# Tuning a nanobody against methionine–tRNA ligase

The starting design is a nanobody modelled against a methionine–tRNA ligase sequence, possibly a single domain, from the PVC group of bacteria. None of the binders here has been made or assayed, so every structure and outcome is a computed prediction.

Target: MVTLEEFKKLDLRVATVRSVKDHPNADKLYLLTVDLGDETREIVAGIKPHYRAEELTGKSVIVVCNLEPALIRGVESRGMLLAAKDDRVLGILTLDRDIRPGSRVS

Starting nanobody: QVQLQESGGGLVQAGGSLRLSCAASGTLSDYSSMGWYRQAPGKEREFVATIERSGDTYYADSVKGRFTISRDNAKNTVYLQMNSLKPEDTAVYYCAVDEFFVIHKVYWGQGTQVTVSS

The two are predicted to dock like this:
């Protein structure tokens, strides 16, 4: 069981994907530059087999913003993109309406 | 849970060679890769090399042409052949396994010391 207090420890925010690059040291990773309104960040995401770069640019996504930074094959990642996967597809979490980057998610 | 055990470190003269090994216990997913990082005293840990499950290899610029990474998938073991060693290669070398799914996880070994004397 997770309490509401424990859930509230996560800093979940809307971000906009501003650019997508191949990770220099991986087959299956993108390096995303995401806009959080008051800052931009680079995050590493293992979604390359499932998305072309052009379909990601400009997309609203949900980011865990208060994860400890991780060094991923020589590139620092400052957050984690939320996604779901079943047996057939991987889908990134997005919004069904336009909401300003940096908005909190709950 | 994955546990990693490095071996093969030691003291070597500049220009010499060493071969590092790292065995992973537990089951590695299809999304895992195995690799090596290093940390010199007073410096941040840096990427050295990784090998994908596919066999594709990637190297930091500072080691290209001198180091070769390989893996034995049947033994869940990764190797780093280090040739033409230089004093600036002196560091603790860490084996790493990273897995990507919904949550990114990195498993680290305890490290093995490599010392290259001039």
């Amino acid at each position: 069981m997770v309490t509401l207090e424990e859930f509230k420890k996560l800093d979940l925010r809307v971000a906009t994907v501003r650019s997508v690059k191949d990770h220099p040291n991986a087959d299956k990773l993108y390096l995303l530059t995401v806009d959080l309104g008051d800052e931009t960040r680079e995050i590493v995401a293992g979604i390359k087999p499932h998305y072309r770069a052009e379909e990601l640019t400009g997309k609203s996504v949900i980011v865990v913003c208060n994860l400890e930074p991780a060094l991923i094959r020589g590139v620092e990642s400052r957050g984690m993109l939320l996604a779901a996967k079943d047996d057939r597809v991987l889908g990134i979490l997005t919004l069904d309406r336009d909401i300003r980057p940096g908005s909190r998610v709950s | 849970q994955v546990q990693l055990q490095e071996s093969g470190g030691g003291l070597v003269q500049a220009g010499g060679s060493l071969r590092l090994s790292c065995a992973a216990s537990g089951t590695l997913s299809d999304y895992s890769s195995m690799g090596w990082y290093r940390q010199a005293p007073g410096k941040e840990r840096e990427f050295v090399a990784t090998i994908e499950r596919s066999g594709d290899t990637y190297y930091a610029d500072s080691v290209k042409g001198r180091f070769t990474i390989s893996r034995d998938n049947a033994k869940n073991t990764v190797y780093l052949q280090m040739n033409s060693l230089k004093p600036e290669d002196t560091a603790v070398y860490y084996c790493a396994v990273d897995e990507f799914f919904v949550i990114h996880k990195v498993y680290w070994g305890q490290g093995t010391q490599v010392t290259v004397s001039s």

Numbering runs sequentially along each chain, not by an antibody scheme. The target's R73 sits among the binder's F47, T50, E52 and D98, forming salt bridges with the two acids. The binder's CDR2 loop lies along the target's N25–D27 loop, while CDR3 brings F100, F101, I103 and H104 against a mostly hydrophobic surface. Each variant is built on the baseline, the best design so far, and compared with it.

## 1. S54N/D98F

Our model suggests that S54N/D98F severely hinders recognition of the target. In the baseline, S54 in CDR2 hydrogen-bonds to the target's D27, and D98 in CDR3 pairs with the target's R73. The variant has no reliable pose to inspect. Asparagine can still donate a hydrogen bond, but phenylalanine cannot form a salt bridge, making D98F the likelier culprit. Both changes are dropped.

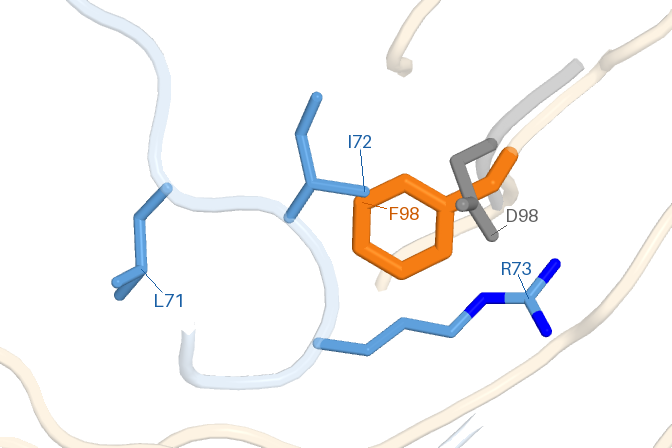
D98F beside the target's L71, I72 and R73, with the variant laid onto the baseline's pose; old side chains are gray, new ones orange and target residues blue. Throughout, dashed lines are the polar contacts of just the one model drawn; the text counts only contacts that most of the models share.

## 2. F100L/V102I

So here's the deal with the F100L/V102I variant: it is predicted to bind the target worse. The CDR3 residue F100 rests against the target's L29, V44 and I72, and the smaller leucine loses V44. Isoleucine at 102 only grazes the target's M80 and A83, as valine does. Thinner hydrophobic packing at 100 may be the cost in this setting, and the baseline stands.

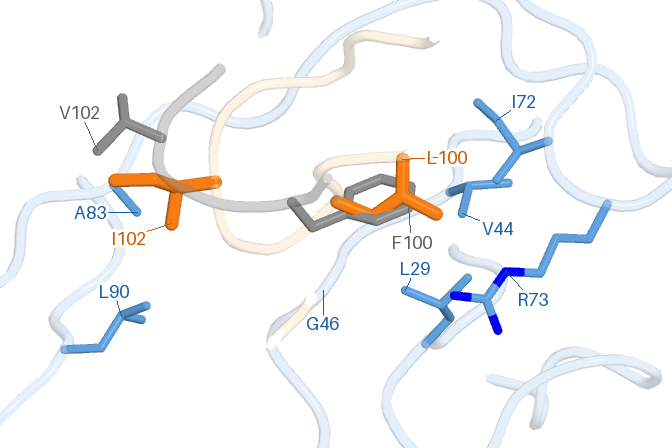
F100L and V102I with the target's L29, V44, I72 and A83.

## 3. L28I/F100L

Introducing L28I/F100L into the binder lowers its predicted affinity for the target. Binder position 28, in CDR1, makes no lasting contact either way. L100 again loses the target's V44, though it gains a backbone hydrogen bond to the target's G46. Since F100L appears in both setbacks, leucine seems a poorer fit than phenylalanine in this baseline. Neither change is kept.

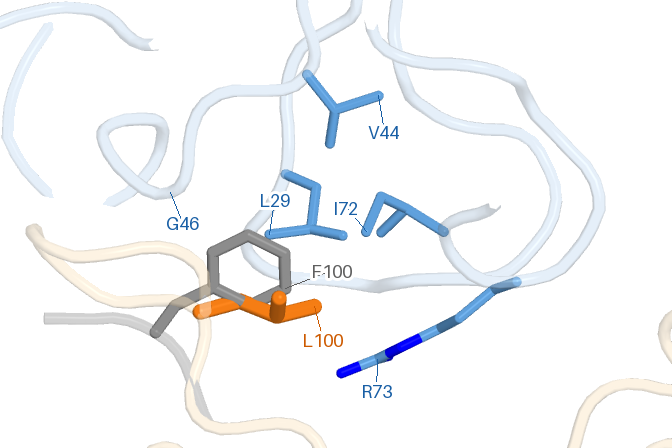
F100L among the target's L29, V44, G46 and I72.

## 4. S54N/V106Q

Following S54N/V106Q, the binder–target complex shows improved binding in the model. N54 preserves serine's hydrogen bond to the target's D27. In CDR3, V106 has no stable contact, whereas the longer, polar glutamine hydrogen-bonds to the backbone of the target's L71. An exposed strand backbone is a natural partner for an amide, so this bond plausibly explains the gain, though the changes are not tested separately. The pair becomes the baseline, and its tolerance of N54 casts further suspicion on D98F in variant 1.

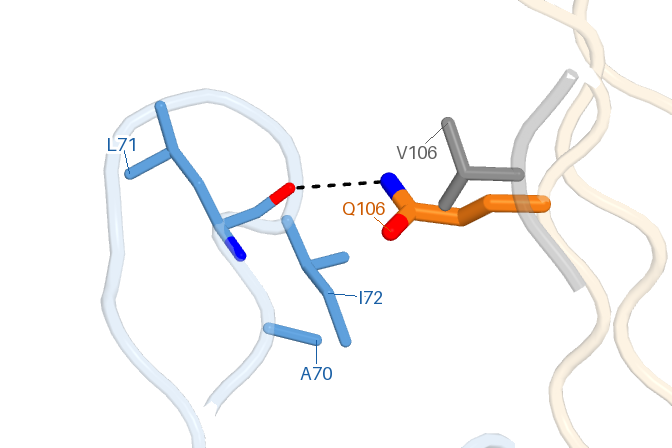
V106Q next to the target's A70, L71 and I72.

## 5. E52I/D56E

Our model suggests that E52I/D56E greatly hinders recognition of the target. Both CDR2 acids lie near the target's D27, a like charge, but E52 also hydrogen-bonds to that residue's backbone and forms a salt bridge with the target's R73. Isoleucine can do neither, and glutamate at 56 retains the negative charge. No convincing pose emerges, so lost polar contacts are only a likely explanation. The baseline stays.

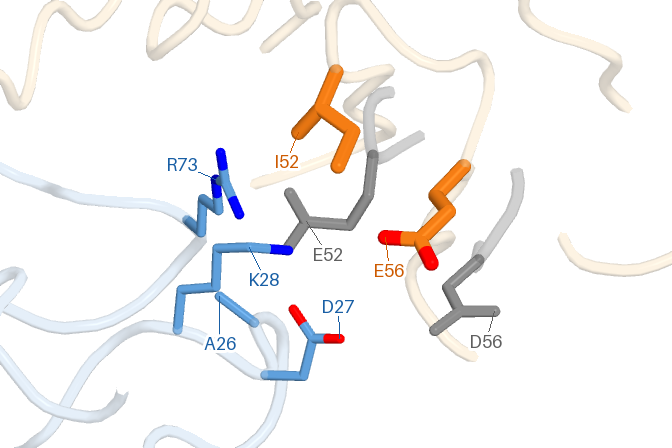
E52I and D56E near the target's D27 and R73.

## 6. S33Y/N54Y

So here's the deal with the S33Y/N54Y variant: it is expected to bind the target far worse. In the baseline, S33 in CDR1 hydrogen-bonds to the target's R73, and N54 to the target's D27. The model cannot place the variant with confidence. Bulky rings may not fit where these small polar side chains sit, and either could be responsible. Both are discarded.

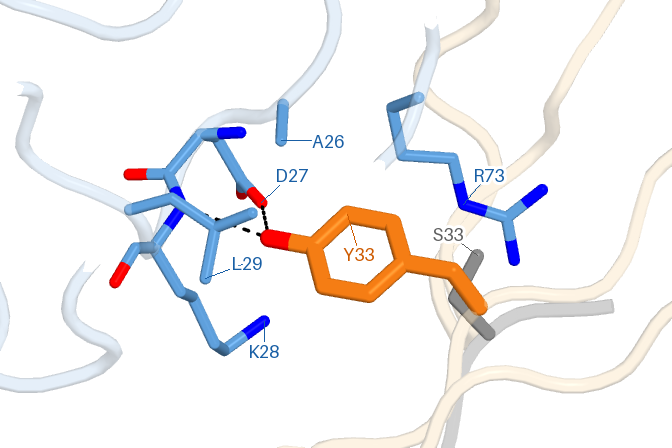
S33Y beside the target's A26–L29 stretch and R73.

## 7. D56P/Y58N

Introducing D56P/Y58N into the binder sharply lowers its predicted affinity for the target. In CDR2, the baseline's Y58 covers the target's N25, A26 and D27 and hydrogen-bonds to D27, which D56 also touches. Asparagine offers much less surface than the ring, and proline may distort the binder's loop. Without a trustworthy pose these remain guesses, and the baseline holds.

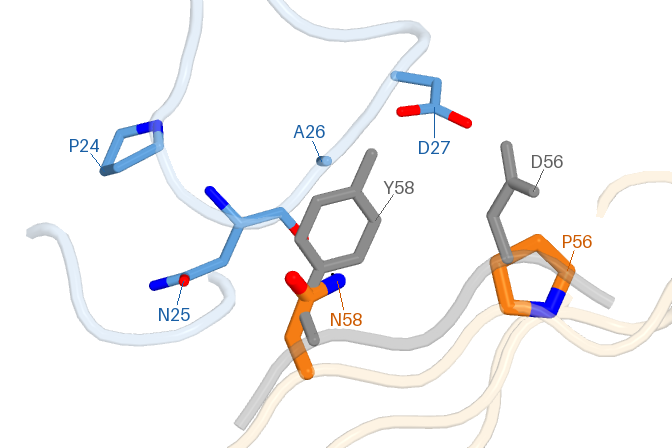
D56P and Y58N along the target's P24–D27 loop.

## 8. D30N/N54L

Following D30N/N54L, the binder–target complex shows badly impaired binding in the model. D30 in CDR1 gives up only a glancing touch on the target's K28. Leucine at 54 cannot hydrogen-bond to the target's D27 and loses contact, while the neighboring E52 and D56 also lose contacts with D27. A small polar residue at 54 may help seat the whole of CDR2. Neither change goes forward.

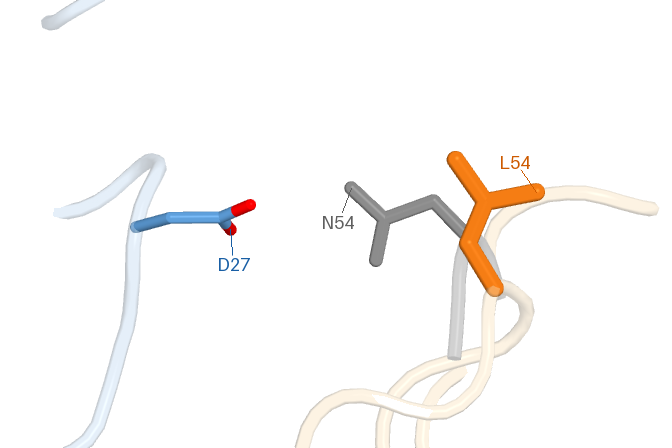
N54L and the target's D27.

## 9. N54Y/V102Y

Our model suggests that N54Y/V102Y strongly hinders recognition of the target. Despite its hydroxyl, Y54 fails to engage the target's D27, and the binder's D56 and Y58 lose their hold on it too. Tyrosine at 102 trades the target's A83 for K85. The loosening around D27 echoes variant 8, suggesting that size matters at 54 as well as polarity. The baseline is unchanged.

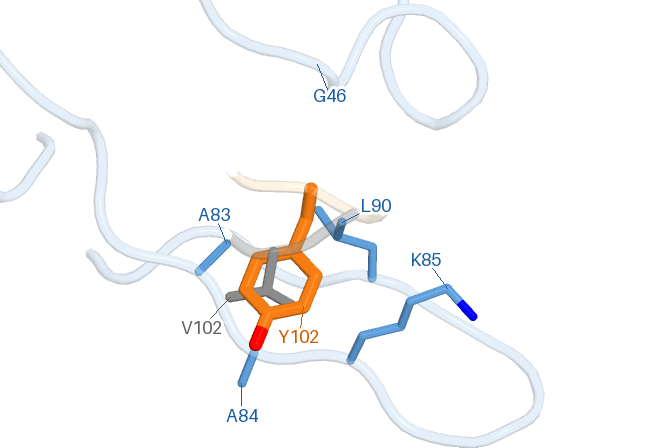
V102Y near the target's A83, K85 and L90.

## 10. D56N/F100M

So here's the deal with the D56N/F100M variant: it is predicted to bind the target about the same. N56 replaces a like-charge encounter with the target's D27 by a hydrogen bond. F100 leans only on the target's L29 in this baseline, while flexible methionine also reaches V44 and I72. The binder's Y58 loses its packing against D27, but the contacts do not fully explain why the gains bring no benefit. The pair is not adopted.

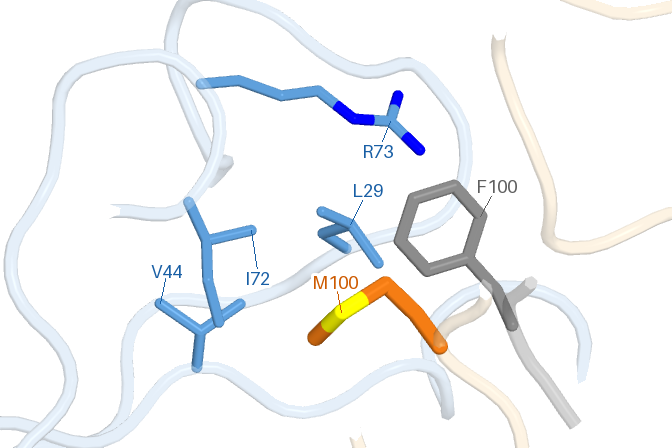
F100M among the target's L29, V44 and I72.

## 11. T50V/Y58D

Introducing T50V/Y58D into the binder steeply lowers its expected affinity for the target. T50 in CDR2 sits against the target's R73, and valine keeps its shape but lacks the hydroxyl. Y58D removes the ring covering the target's N25–D27 loop and adds another acid near D27. That looks the more damaging change, though the pose is too uncertain to tell. Both are dropped.

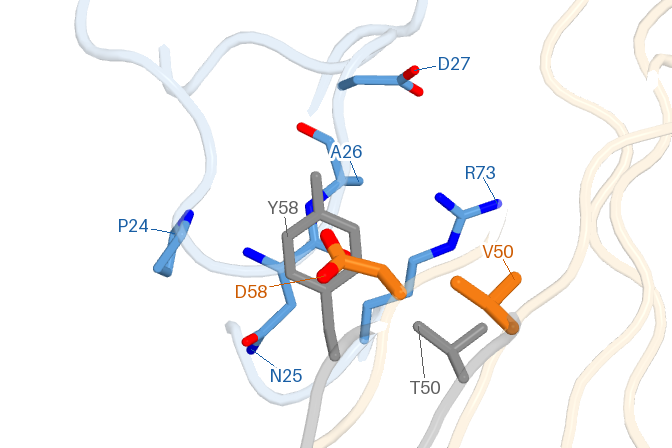
T50V and Y58D with the target's N25, A26, D27 and R73.

## 12. T50S/D56Q

Following T50S/D56Q, the binder–target complex shows heavily impaired predicted binding. Serine, lacking threonine's methyl group, only brushes the target's R73 and N25. Q56 hardly reaches the target's D27, and the binder's N54 loses its hydrogen bond there, while Y58 shifts its own to D27's backbone. Removing the charge at 56 is evidently not enough, and these side chains may fit CDR2 less snugly to the target. The baseline remains.

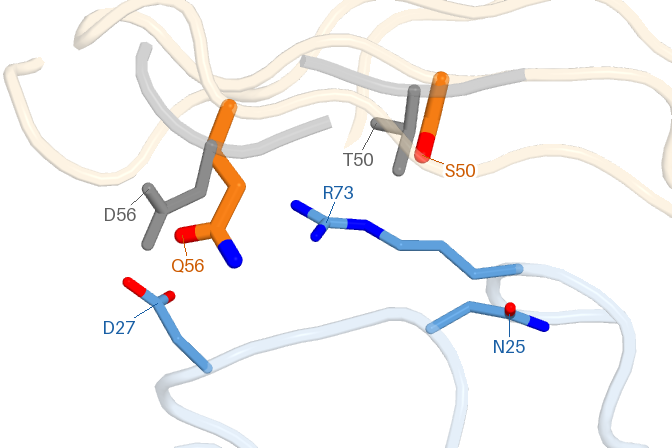
T50S and D56Q near the target's N25, D27 and R73.

## 13. Y31V/Y58L

Our model suggests that Y31V/Y58L drastically hinders recognition of the target. Y31 in CDR1 merely skims the target's K28 and K85, whereas Y58 has a broad footprint on the target's N25–D27 loop. The variant finds no dependable pose. Leucine is hydrophobic but lacks tyrosine's flat face and hydroxyl, so position 58 is again the main suspect. Neither change is retained.

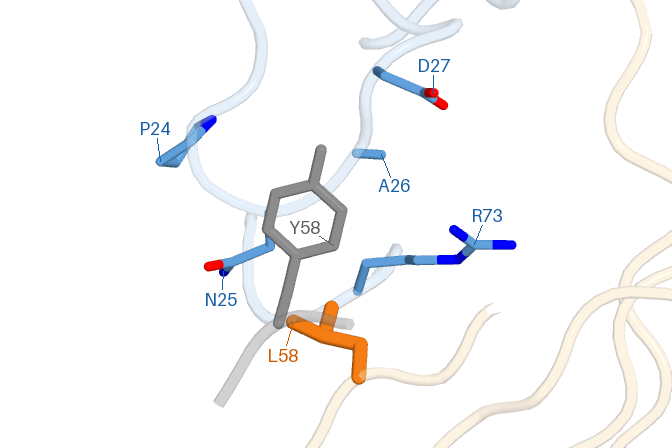
Y58L beside the target's P24–D27 loop and R73.

## 14. Y59F/F100Y

So here's the deal with the Y59F/F100Y variant: the model has it binding the target about the same. Position 59 in CDR2 just grazes the target's N25, with or without its hydroxyl. Y100 keeps the contact with the target's L29 and adds I72 and R73. The site appears to have room for tyrosine, but extra contacts bring no net gain, and the baseline stays.

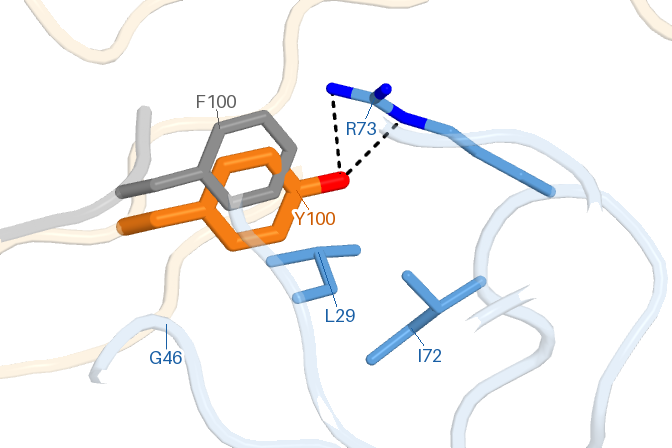
F100Y among the target's L29, I72 and R73.

## 15. S33G/F100M

Introducing S33G/F100M into the binder raises its predicted affinity for the target. Glycine gives up S33's hydrogen bond to the target's R73, while M100 touches the target's I72 as well as L29. Elsewhere, the binder's F101 gains the target's L90, and I103 loses M80. Since F100M brings no net gain alongside D56N, extra room or flexibility at 33 may matter, but the contacts do not settle it. This is the new baseline.

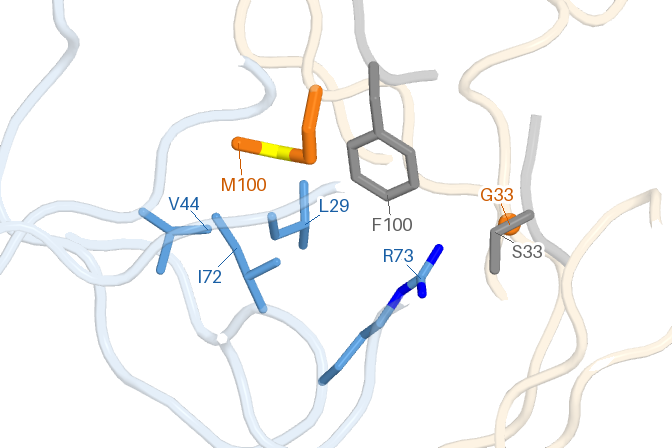
S33G and F100M with the target's L29, I72 and R73.

## 16. S32Y/M100L

Following S32Y/M100L, the binder–target complex shows improved binding in the prediction. S32 in CDR1 scarcely meets the target's R73. Tyrosine nestles against the target's A26, K28, L29 and R73, and hydrogen-bonds to D27 and to the backbone of D27 and K28. Its ring and hydroxyl both find partners, which probably outweighs the contacts lost by the binder's D30 and Y31.

L100 leaves the target's L29 and I72 for K28 and G46. Leucine fares poorly in variants 2 and 3, so its value may depend on its neighbors, with Y32 now covering L29. Both changes join the baseline.

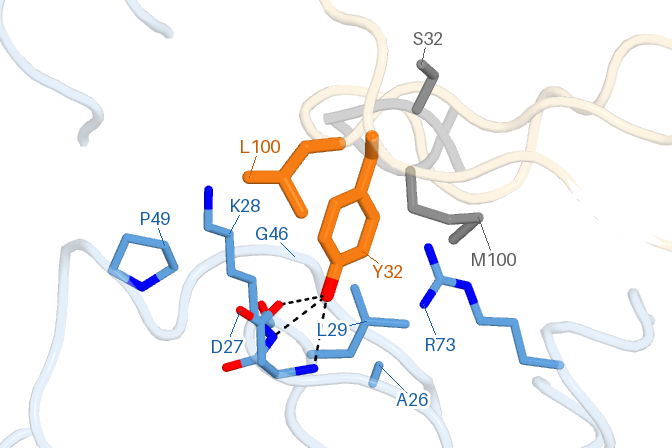
S32Y and M100L with the target's A26–L29 stretch, G46 and R73.

## 17. Y58K/F101Y

Our model suggests that Y58K/F101Y seriously hinders recognition of the target. Lysine at 58 keeps the target's N25 but loses A26, and the binder's Y32 and E52 loosen their grip on the target's D27. In CDR3, F101 spans the target's A83, A84, K85 and L90, while tyrosine retains only K85, perhaps because its hydroxyl suits that largely nonpolar patch poorly. Either change could be costly, and both are dropped.

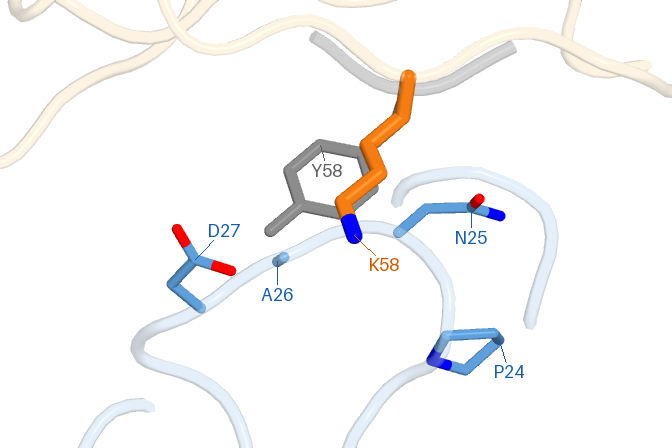
Y58K along the target's P24–D27 loop.

## 18. Y32R/L100Y

So here's the deal with the Y32R/L100Y variant: it is predicted to bind the target far worse. Arginine at 32 keeps none of tyrosine's contacts, perhaps repelled by the target's K28 and R73. Y100 moves from the target's K28 and G46 to L29 and R73. Tyrosine at 100 is tolerated in variant 14, so losing Y32 is the likelier cause. The baseline holds.

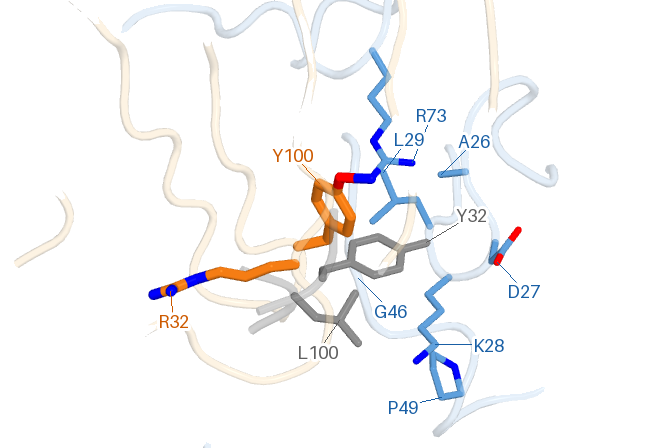
Y32R and L100Y with the target's A26–L29 stretch, G46 and R73.

## The best design

Variant 16 is the best overall, carrying S32Y/S33G/S54N/F100L/V106Q. It is predicted to bind far better than the starting design, with a confidently modelled interface.

Final nanobody: QVQLQESGGGLVQAGGSLRLSCAASGTLSDYYGMGWYRQAPGKEREFVATIERNGDTYYADSVKGRFTISRDNAKNTVYLQMNSLKPEDTAVYYCAVDELFVIHKQYWGQGTQVTVSS

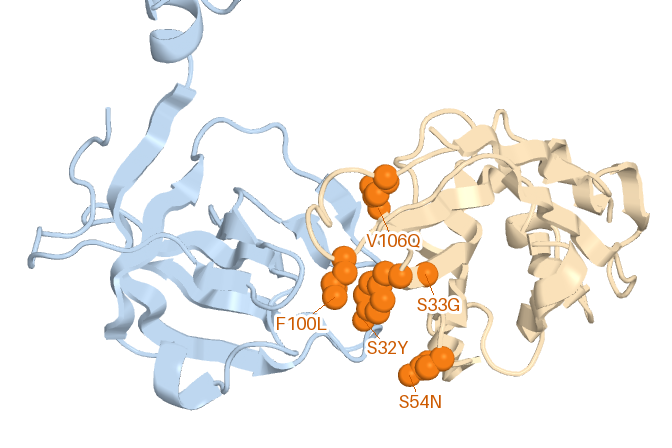
The final complex, with the target pale blue, the binder pale orange and side chains that differ from the start as orange spheres.

## What this target wants

The predictions favor a binder that surrounds the target's R73, with acids at 52 and 98 and with F47 and T50 alongside. For the target's N25–L29 loop, they favor tyrosines at binder positions 32 and 58 and a small hydrogen-bond donor, serine or asparagine, at 54. Position 33 appears to suit glycine or serine.

In CDR3, the favored pattern is largely hydrophobic: F101 on the target's A83–K85 and L90, I103 on L29, V44 and I72, and H104 adding packing and hydrogen bonds around S77–M80. The best hydrophobic residue at 100 seems to depend on its neighbors. Binder residues Q106 and Y37 hydrogen-bond to the target's backbone at L71 and R73, respectively.

The predictions disfavor removing either acid that pairs with R73, replacing Y58 or T50, putting bulk at 33 or 54, and placing arginine at 32. Because every change is tried with a partner, these are inferences, best supported at 54 and 58, where several different substitutions point the same way.